Client: The target is ADP-ribose glycohydrolase OARD1 from Tephritidae: MSNCKIKEITGDLFSANEKYSMAHCVAADMRLGKGIAVKFRNKFGQIPRLKQQNVKPGGVAILQDKTRFIYYLVTKQSSWGKPTYQTLHDSLQAMKTHMLKNEVYKLAIPRIGCGLDGLVWQKVKDLLQEVFKDTPIEILVYNYVP

The starting minibinder is: MSERQKRRVRRLSRKALRIFLEQNPDFDLQKFLREASGGPEVEFNGGWVTLEELVEYLYDGVMDMLEDDPDVDPDEVYSIVKEVVESQ

The predicted pose of the binder on its target:
């Protein structure tokens, strides 16, 4: 039976309780040079370690931050490119597998894949619900409003 | 950079912008430039985008198209991309 709960919150993603693991979308080139990726790069660093994982689109690169994980959903090859719903789906499946294996049940994310990446939030939300439907995972979606 | 290189960067900047607009037919560049002037975030496609973020996105595209050209000055490329975007 699905226990997955997705809740949208207005606020700063980085104000989330540190017991929440985090995720965001990146390109395989690991530039992390714009948007929210800059904040992840500044806070967690370790770009050489992420590159060494050699993750292709459809996978996930992972850093451990104390007792939580930071998931880098690799949804496109280069920072200039666009993700697809298929690569996002595959990345989310890879993340789900790691989360369940490591007993990670609390996740905080932005509206992944939206904005300049070009995916439609309702479709992304439907995809999140489908991927996580049979899990006890809580997902907080932070919608920053300036 | 040489004037030849600058002309090449301008050509690539226009190409990157054209590709972006083709990929985002609902994006109204003129309206965005008016609303984002001075730095505010503008809602687009479920996210919030500043003028600087759009320029940085296109800059990444231009740098990709230039590959590993050692004669490229990234700061001049950024300035040219910004100029091309803002002159629309």
């Amino acid at each position: 039976m699905s226990n997955c709960k997705i809740k949208e919150i207005t606020g700063d993603l980085f104000s989330a309780n540190e017991k929440y693991s985090m995720a965001h979308c990146v390109a395989a080139d690991m530039r992390l040079g714009k948007g929210i990726a800059v904040k992840f790069r500044n806070k967690f660093g370790q770009i050489p370690r992420l590159k060494q994982q050699n993750v292709k689109p459809g996978g996930v690169a992972i850093l451990q931050d104390k007792t939580r994980f930071i998931y880098y959903l690799v949804t496109k090859q280069s920072s200039w490119g666009k993700p697809t719903y298929q690569t996002l789906h595959d990345s989310l499946q890879a993340m789900k597998t790691h989360m369940l294996k490591n007993e990670v049940y609390k996740l905080a994310i932005p509206r992944i894949g939206c904005g300049l990446d070009g995916l439609v939030w309702q479709k992304v939300k439907d995809l999140l619900q489908e991927v996580f439907k049979d899990t006890p995972i809580e997902i907080l979606v932070y919608n920053y409003v300036p | 950079m040489s004037e030849r290189q600058k002309r090449r960067v301008r050509r690539l900047s226009r190409k990157a912008l054209r590709i972006f607009l083709e990929q985002n037919p609902d994006f109204d560049l003129q309206k965005f430039l008016r609303e984002a002037s001075g730095g505010p975030e503008v809602e687009f496609n479920g996210g919030w985008v500043t003028l600087e973020e759009l320029v940085e996105y296109l800059y990444d595209g231009v740098m990709d198209m230039l590959e590993d050209d050692p004669d490229v000055d990234p700061d001049e490329v950024y300035s040219i991309v910004k100029e091309v975007v803002e002159s629309q």

Consultant: Every structure and binding effect discussed here is computed, and none is measured.

Client: Is any binding penalty predicted for A16D+N45D in the binder?

Consultant: Yes, a large one, so the start remains our baseline. Binder Ala16, in the first helix, rests against target Trp80, while the binder's loop residue Asn45 hydrogen-bonds to the backbone of target Gly115, Gly118 and Leu119. The mutant has no reliable placement. Charge beside an aromatic ring could be costly, as could losing asparagine's hydrogen-bond donor.

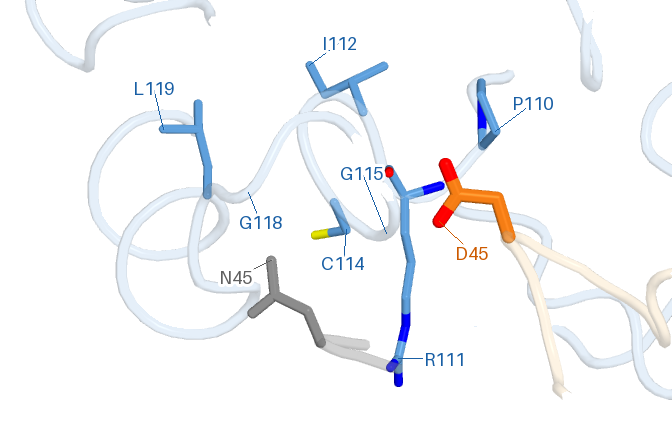
N45D overlaid on the earlier pose near target Gly115, Gly118 and Leu119, with the old side chain gray, the new one orange and target residues blue. These views use one predicted model apiece and draw its polar contacts as dashes; only those that persist from model to model count as bonds in the text.

Client: What's the predicted effect of E56D on binding?

Consultant: Neutral. Glu56, in the binder's third helix, grazes target Gly33 and Lys34. The shorter aspartate keeps the charge and settles against Lys34, and binder Asp60 gains a hydrogen bond to target Ser79, but the baseline stays.

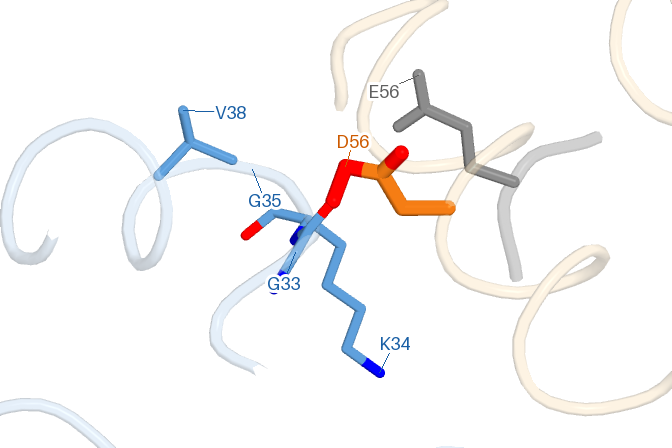
E56D beside target Gly33, Lys34 and Gly35.

Client: Is E53V+D64L expected to reduce affinity?

Consultant: No, it should stay about the same. In the third helix, valine loosens Glu53's contact with target Gly35, while leucine lies against target Trp80, which Asp64 only brushed. The effects may cancel, or both may be small. Neither mutation is kept.

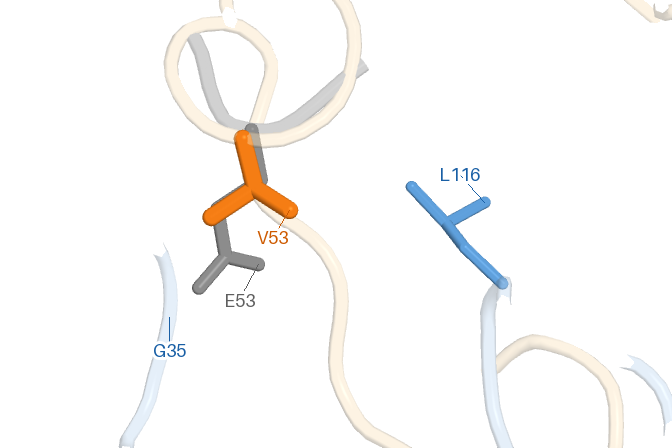
E53V near target Gly35 and Leu116.

Client: Evaluate the modelled effect of F44E+V49S on affinity.

Consultant: Predicted affinity decreases, and the pair is dropped. On the binder's two strands, Phe44 covers target Gly115 and Val49 meets target Leu116. With polar replacements, the binding position becomes uncertain. That patch probably favors nonpolar partners, though I can't separate the two mutations.

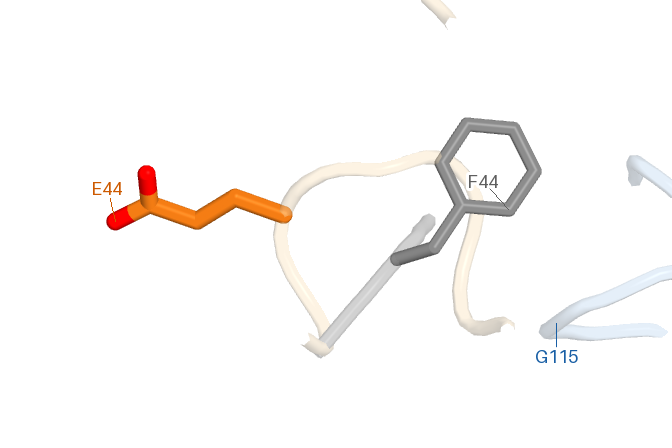
F44E overlaid on the earlier pose beside target Gly115.

Client: Relative to the baseline, is M63Q predicted to raise or lower binding?

Consultant: Likely neither, so it isn't adopted. Met63, in the third helix, only skims target Arg31, and glutamine finds no lasting partner, suggesting a peripheral position. A hydrogen bond appears between binder Asn24 and target Lys82 without evident benefit.

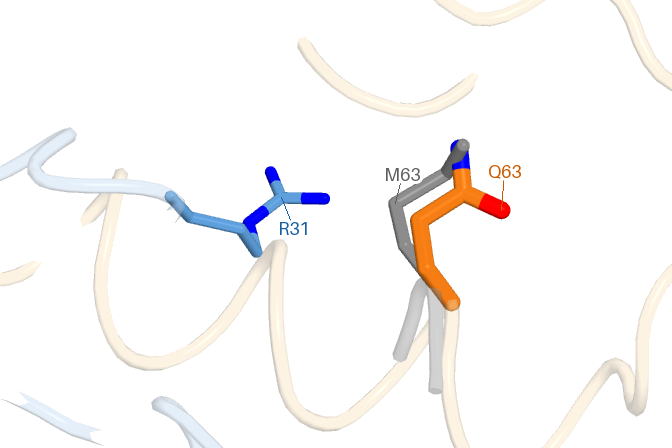
M63Q near target Arg31.

Client: Does N45D+G47A carry a predicted penalty?

Consultant: Yes, a heavy one, and we discard it. No convincing pose remains to show Asn45's bonds to the target backbone. Aspartate's recurrence makes it suspect, since it cannot donate to backbone carbonyls. But alanine also adds bulk at binder Gly47, on the second strand near target Cys114 and Gly115, so the cause is unresolved.

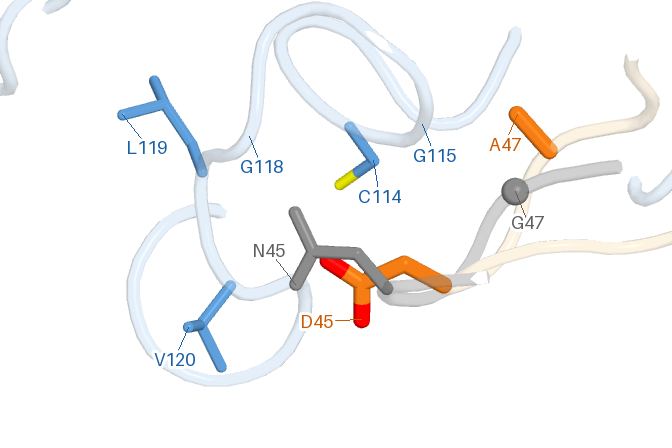
N45D+G47A by target Cys114, Gly115, Gly118 and Leu119.

Client: What's the computed effect of W48H?

Consultant: Neutral, leaving the baseline in place. Trp48, on the second strand, lightly touches target Asn143, Tyr144 and Pro146. The smaller histidine brushes only Tyr144, so the large ring seems to contribute little here.

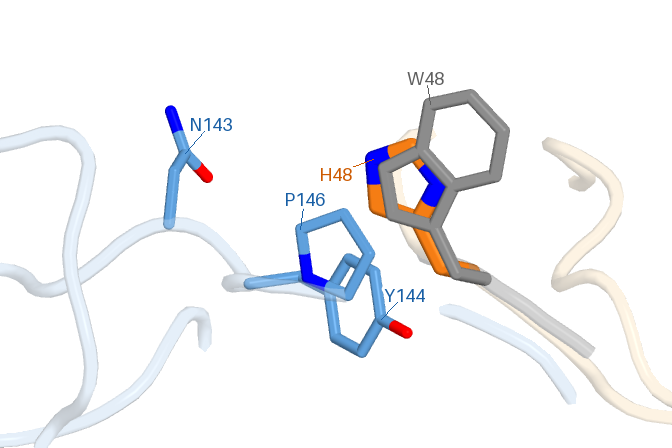
W48H near target Asn143, Tyr144 and Pro146.

Client: Does E41D+F44K reduce the modelled affinity?

Consultant: Yes, it does, so it is set aside. Binder Glu41, in a loop, has only glancing contact with target Tyr144 and Pro146, whereas Phe44 lies on target Gly115. The mutant's placement is unreliable. Both designs that put a charge at 44 suffer, hinting that the ring matters, though each includes a second mutation.

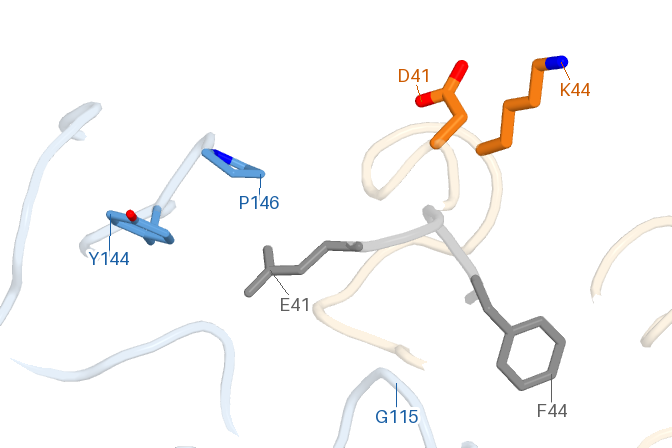
E41D+F44K overlaid on the earlier pose near target Gly115, Tyr144 and Pro146.

Client: How would you assess D60P?

Consultant: It has no discernible effect on predicted affinity and isn't kept. Asp60, in the third helix, forms salt bridges with target Arg31 and Lys34. Proline merely leans on Arg31, and binder Tyr57 leaves target Leu116. New contacts may compensate: binder Glu53 engages target Lys34 and Gly35, and binder Asn24 bonds to target Lys82.

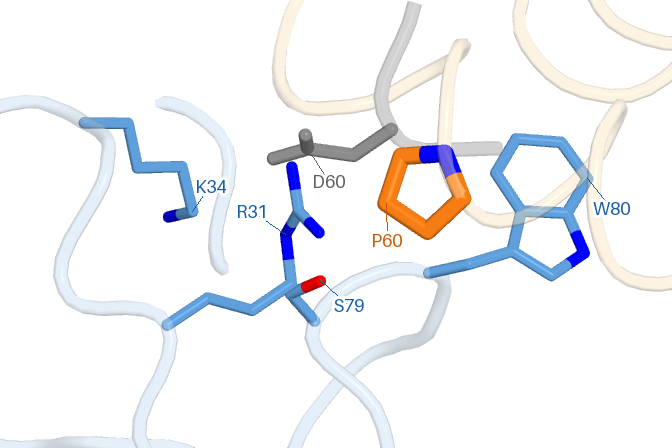
D60P among target Arg31, Lys34, Ser79 and Trp80.

Client: Would D60S be expected to raise or lower binding?

Consultant: Probably neither, and the baseline holds. Serine trades the salt bridges for a hydrogen bond to the backbone of target Trp80. With proline also tolerated, the charge looks dispensable, perhaps because water competes for those ion pairs.

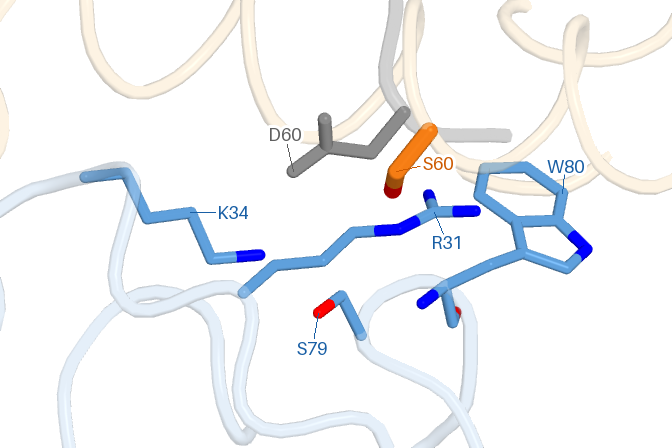
D60S among target Arg31, Lys34, Ser79 and Trp80.

Client: Any penalty expected from G46E?

Consultant: None, and no bonus either, so we leave it out. The binder's loop residue Gly46 hardly meets the target, whereas glutamate forms a salt bridge with target Arg111 and touches Trp121. However, binder Asn45 loses its bond to target Gly118 and binder Tyr57 slips off target Leu116, possibly offsetting the gain.

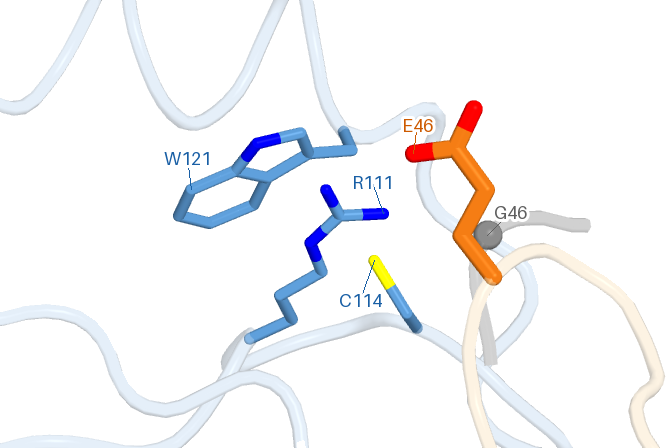
G46E near target Arg111, Cys114 and Trp121.

Client: A verdict on the predicted effect of D64Q?

Consultant: Positive. This becomes the baseline. Asp64 only grazes target Arg31 and Trp80, but the longer, neutral glutamine hydrogen-bonds to target Ser78. Binder Met65 also meets target Trp80 and binder Asn24 bonds to target Lys82, although binder Tyr57 loses its bond to Trp80's backbone. Leucine at 64 brought no gain alongside E53V, so polar reach may be what helps.

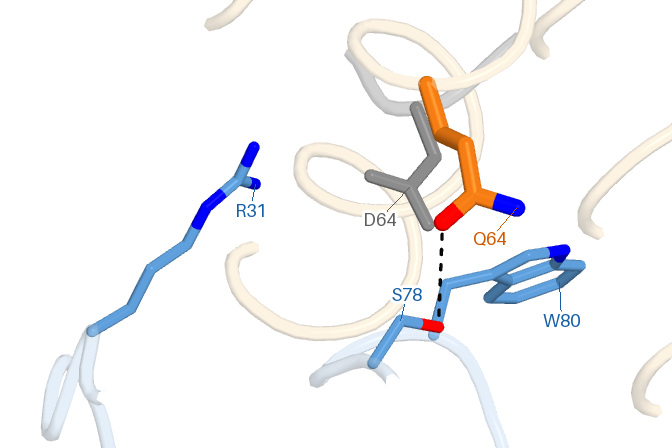
D64Q near target Arg31, Ser78 and Trp80.

Client: Is E53M expected to reduce affinity?

Consultant: No, the prediction is level, and we keep Glu53. It now lies against target Lys34, Gly35 and Leu116, while methionine retains only Gly35. Binder Asp60 loses its salt bridge to target Lys34, and binder Gly46 gains a backbone bond to target Arg111. Position 53 seems fairly permissive.

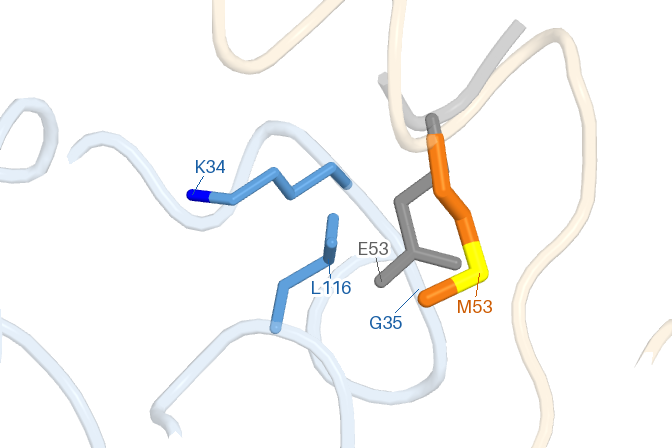
E53M beside target Lys34, Gly35 and Leu116.

Client: Evaluate G61M for me.

Consultant: Predicted affinity decreases sharply, so the glycine stays. Gly61 sits in the third helix, just touching target Trp80, and with methionine no dependable pose emerges. My inference is that the absence of a side chain leaves room for the tryptophan, which methionine would crowd out.

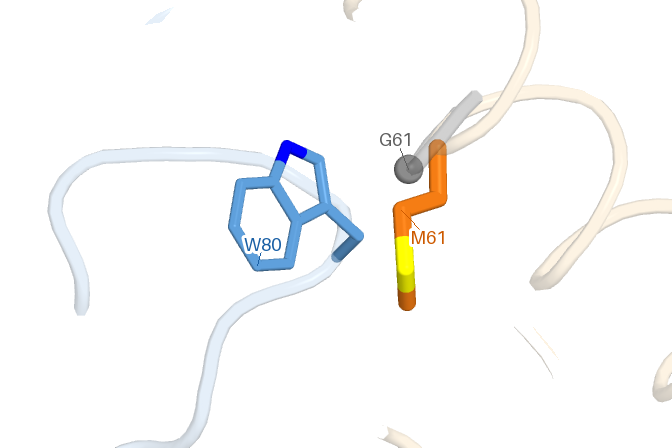
G61M beside target Trp80.

Client: Against the baseline, would N24R+L51F be expected to raise or lower binding?

Consultant: Raise it, most likely, and both mutations join the baseline. In the loop after the first helix, Asn24 hydrogen-bonds to target Lys82. Arginine lies along that lysine and reaches the backbone of target Leu116. Binder Asn45 shifts from target Gly115 toward Val120 and a backbone bond with Trp121. Position 51, in the third helix, has no persistent target contact either way, but phenylalanine could act through the fold, so arginine can't take sole credit.

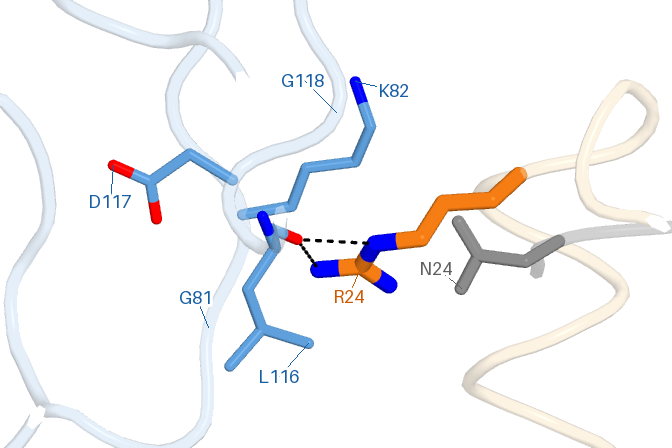
N24R near target Lys82, Leu116 and Asp117.

Client: Is there a predicted penalty for K15R?

Consultant: None, nor any bonus, so it isn't carried forward. Both residues are positive, and neither steadily engages the target from this spot in the first helix. Binder Trp48 loses contact with target Val145 at no apparent cost.

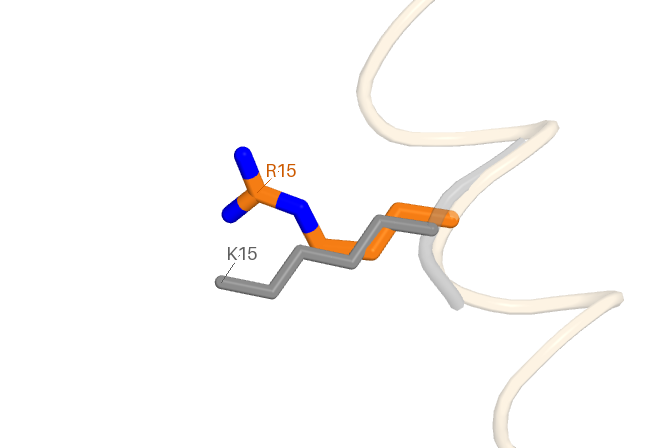
K15R, with no target residue close enough to draw.

Client: What is N45M+Y57W predicted to do to binding?

Consultant: Negative, so the baseline stands. Methionine lacks asparagine's amide and loses the bonds to target Gly118 and Trp121, though its backbone bonds to Gly115. Tryptophan keeps Tyr57's contacts with target Lys34 and Trp80 and adds Leu116. Yet binder Ala16 and Leu58 both part from target Trp80, and binder Arg24 from target Lys82. The larger ring may disturb that packing, but either mutation could be responsible.

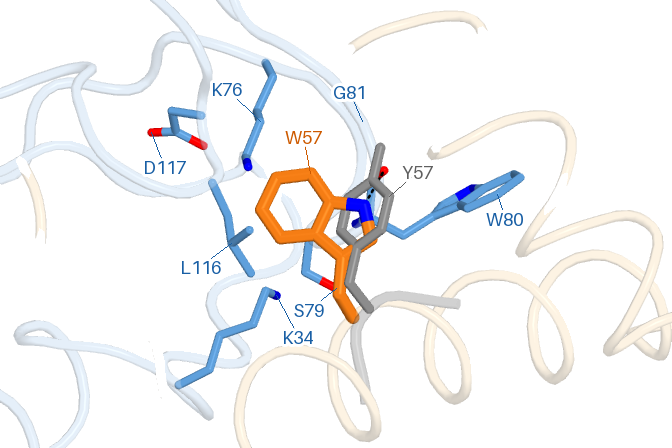
Y57W among target Lys34, Trp80, Gly81 and Leu116.

Client: Does V49F reduce the computed affinity?

Consultant: No, it raises it, and we keep it. Valine and phenylalanine both rest on target Gly115 and Leu116, so the contacts alone don't explain the gain. The broader ring plausibly covers that nonpolar patch more fully.

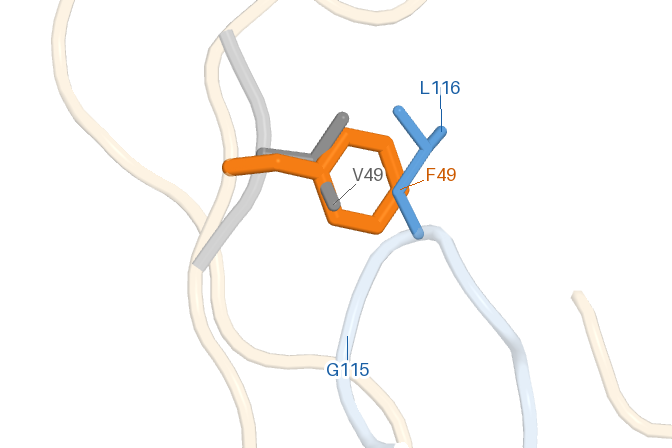
V49F against target Gly115 and Leu116.

Client: Which design is best overall?

Consultant: The one carrying N24R+V49F+L51F+D64Q, with a confidently modelled interface and predicted binding far better than the start: MSERQKRRVRRLSRKALRIFLEQRPDFDLQKFLREASGGPEVEFNGGWFTFEELVEYLYDGVMQMLEDDPDVDPDEVYSIVKEVVESQ

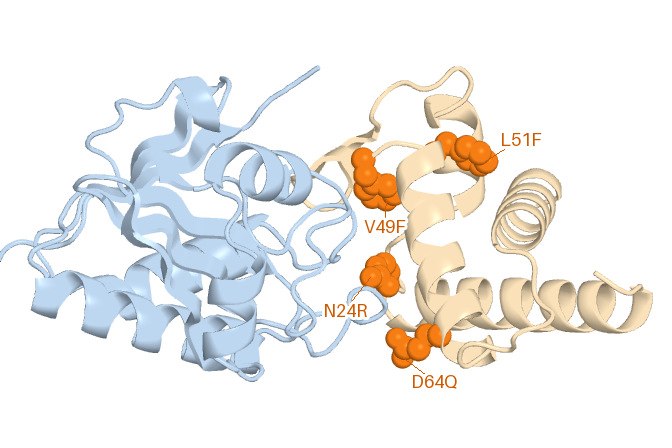
The final complex, with the target pale blue, the binder pale orange and side chains that differ from the start as orange spheres.

Client: What does this target want from a binder?

Consultant: The predictions favor a snug, largely nonpolar cradle for target Trp80, built from binder Ala16, Ile19, Tyr57, Leu58 and Met65, with glycine at 61 leaving room. Around target Gly115 and Leu116 they favor aromatic side chains at binder 20, 44 and 49.

The favored polar contacts come from binder Asn45, bonding to the backbone of target Gly118 and Trp121, Gln64 reaching target Ser78, and Arg24, adopted together with Phe51, reaching the backbone of target Leu116. Binder positions 15, 48, 53, 56, 60 and 63 tolerate the changes tried, and salt bridges from 46 or 60 offer no clear advantage.

The predictions argue most directly against bulk at binder 61. On the evidence of paired mutations, they also discourage charge at 16 or 44, serine at 49, tryptophan at 57 and replacing Asn45.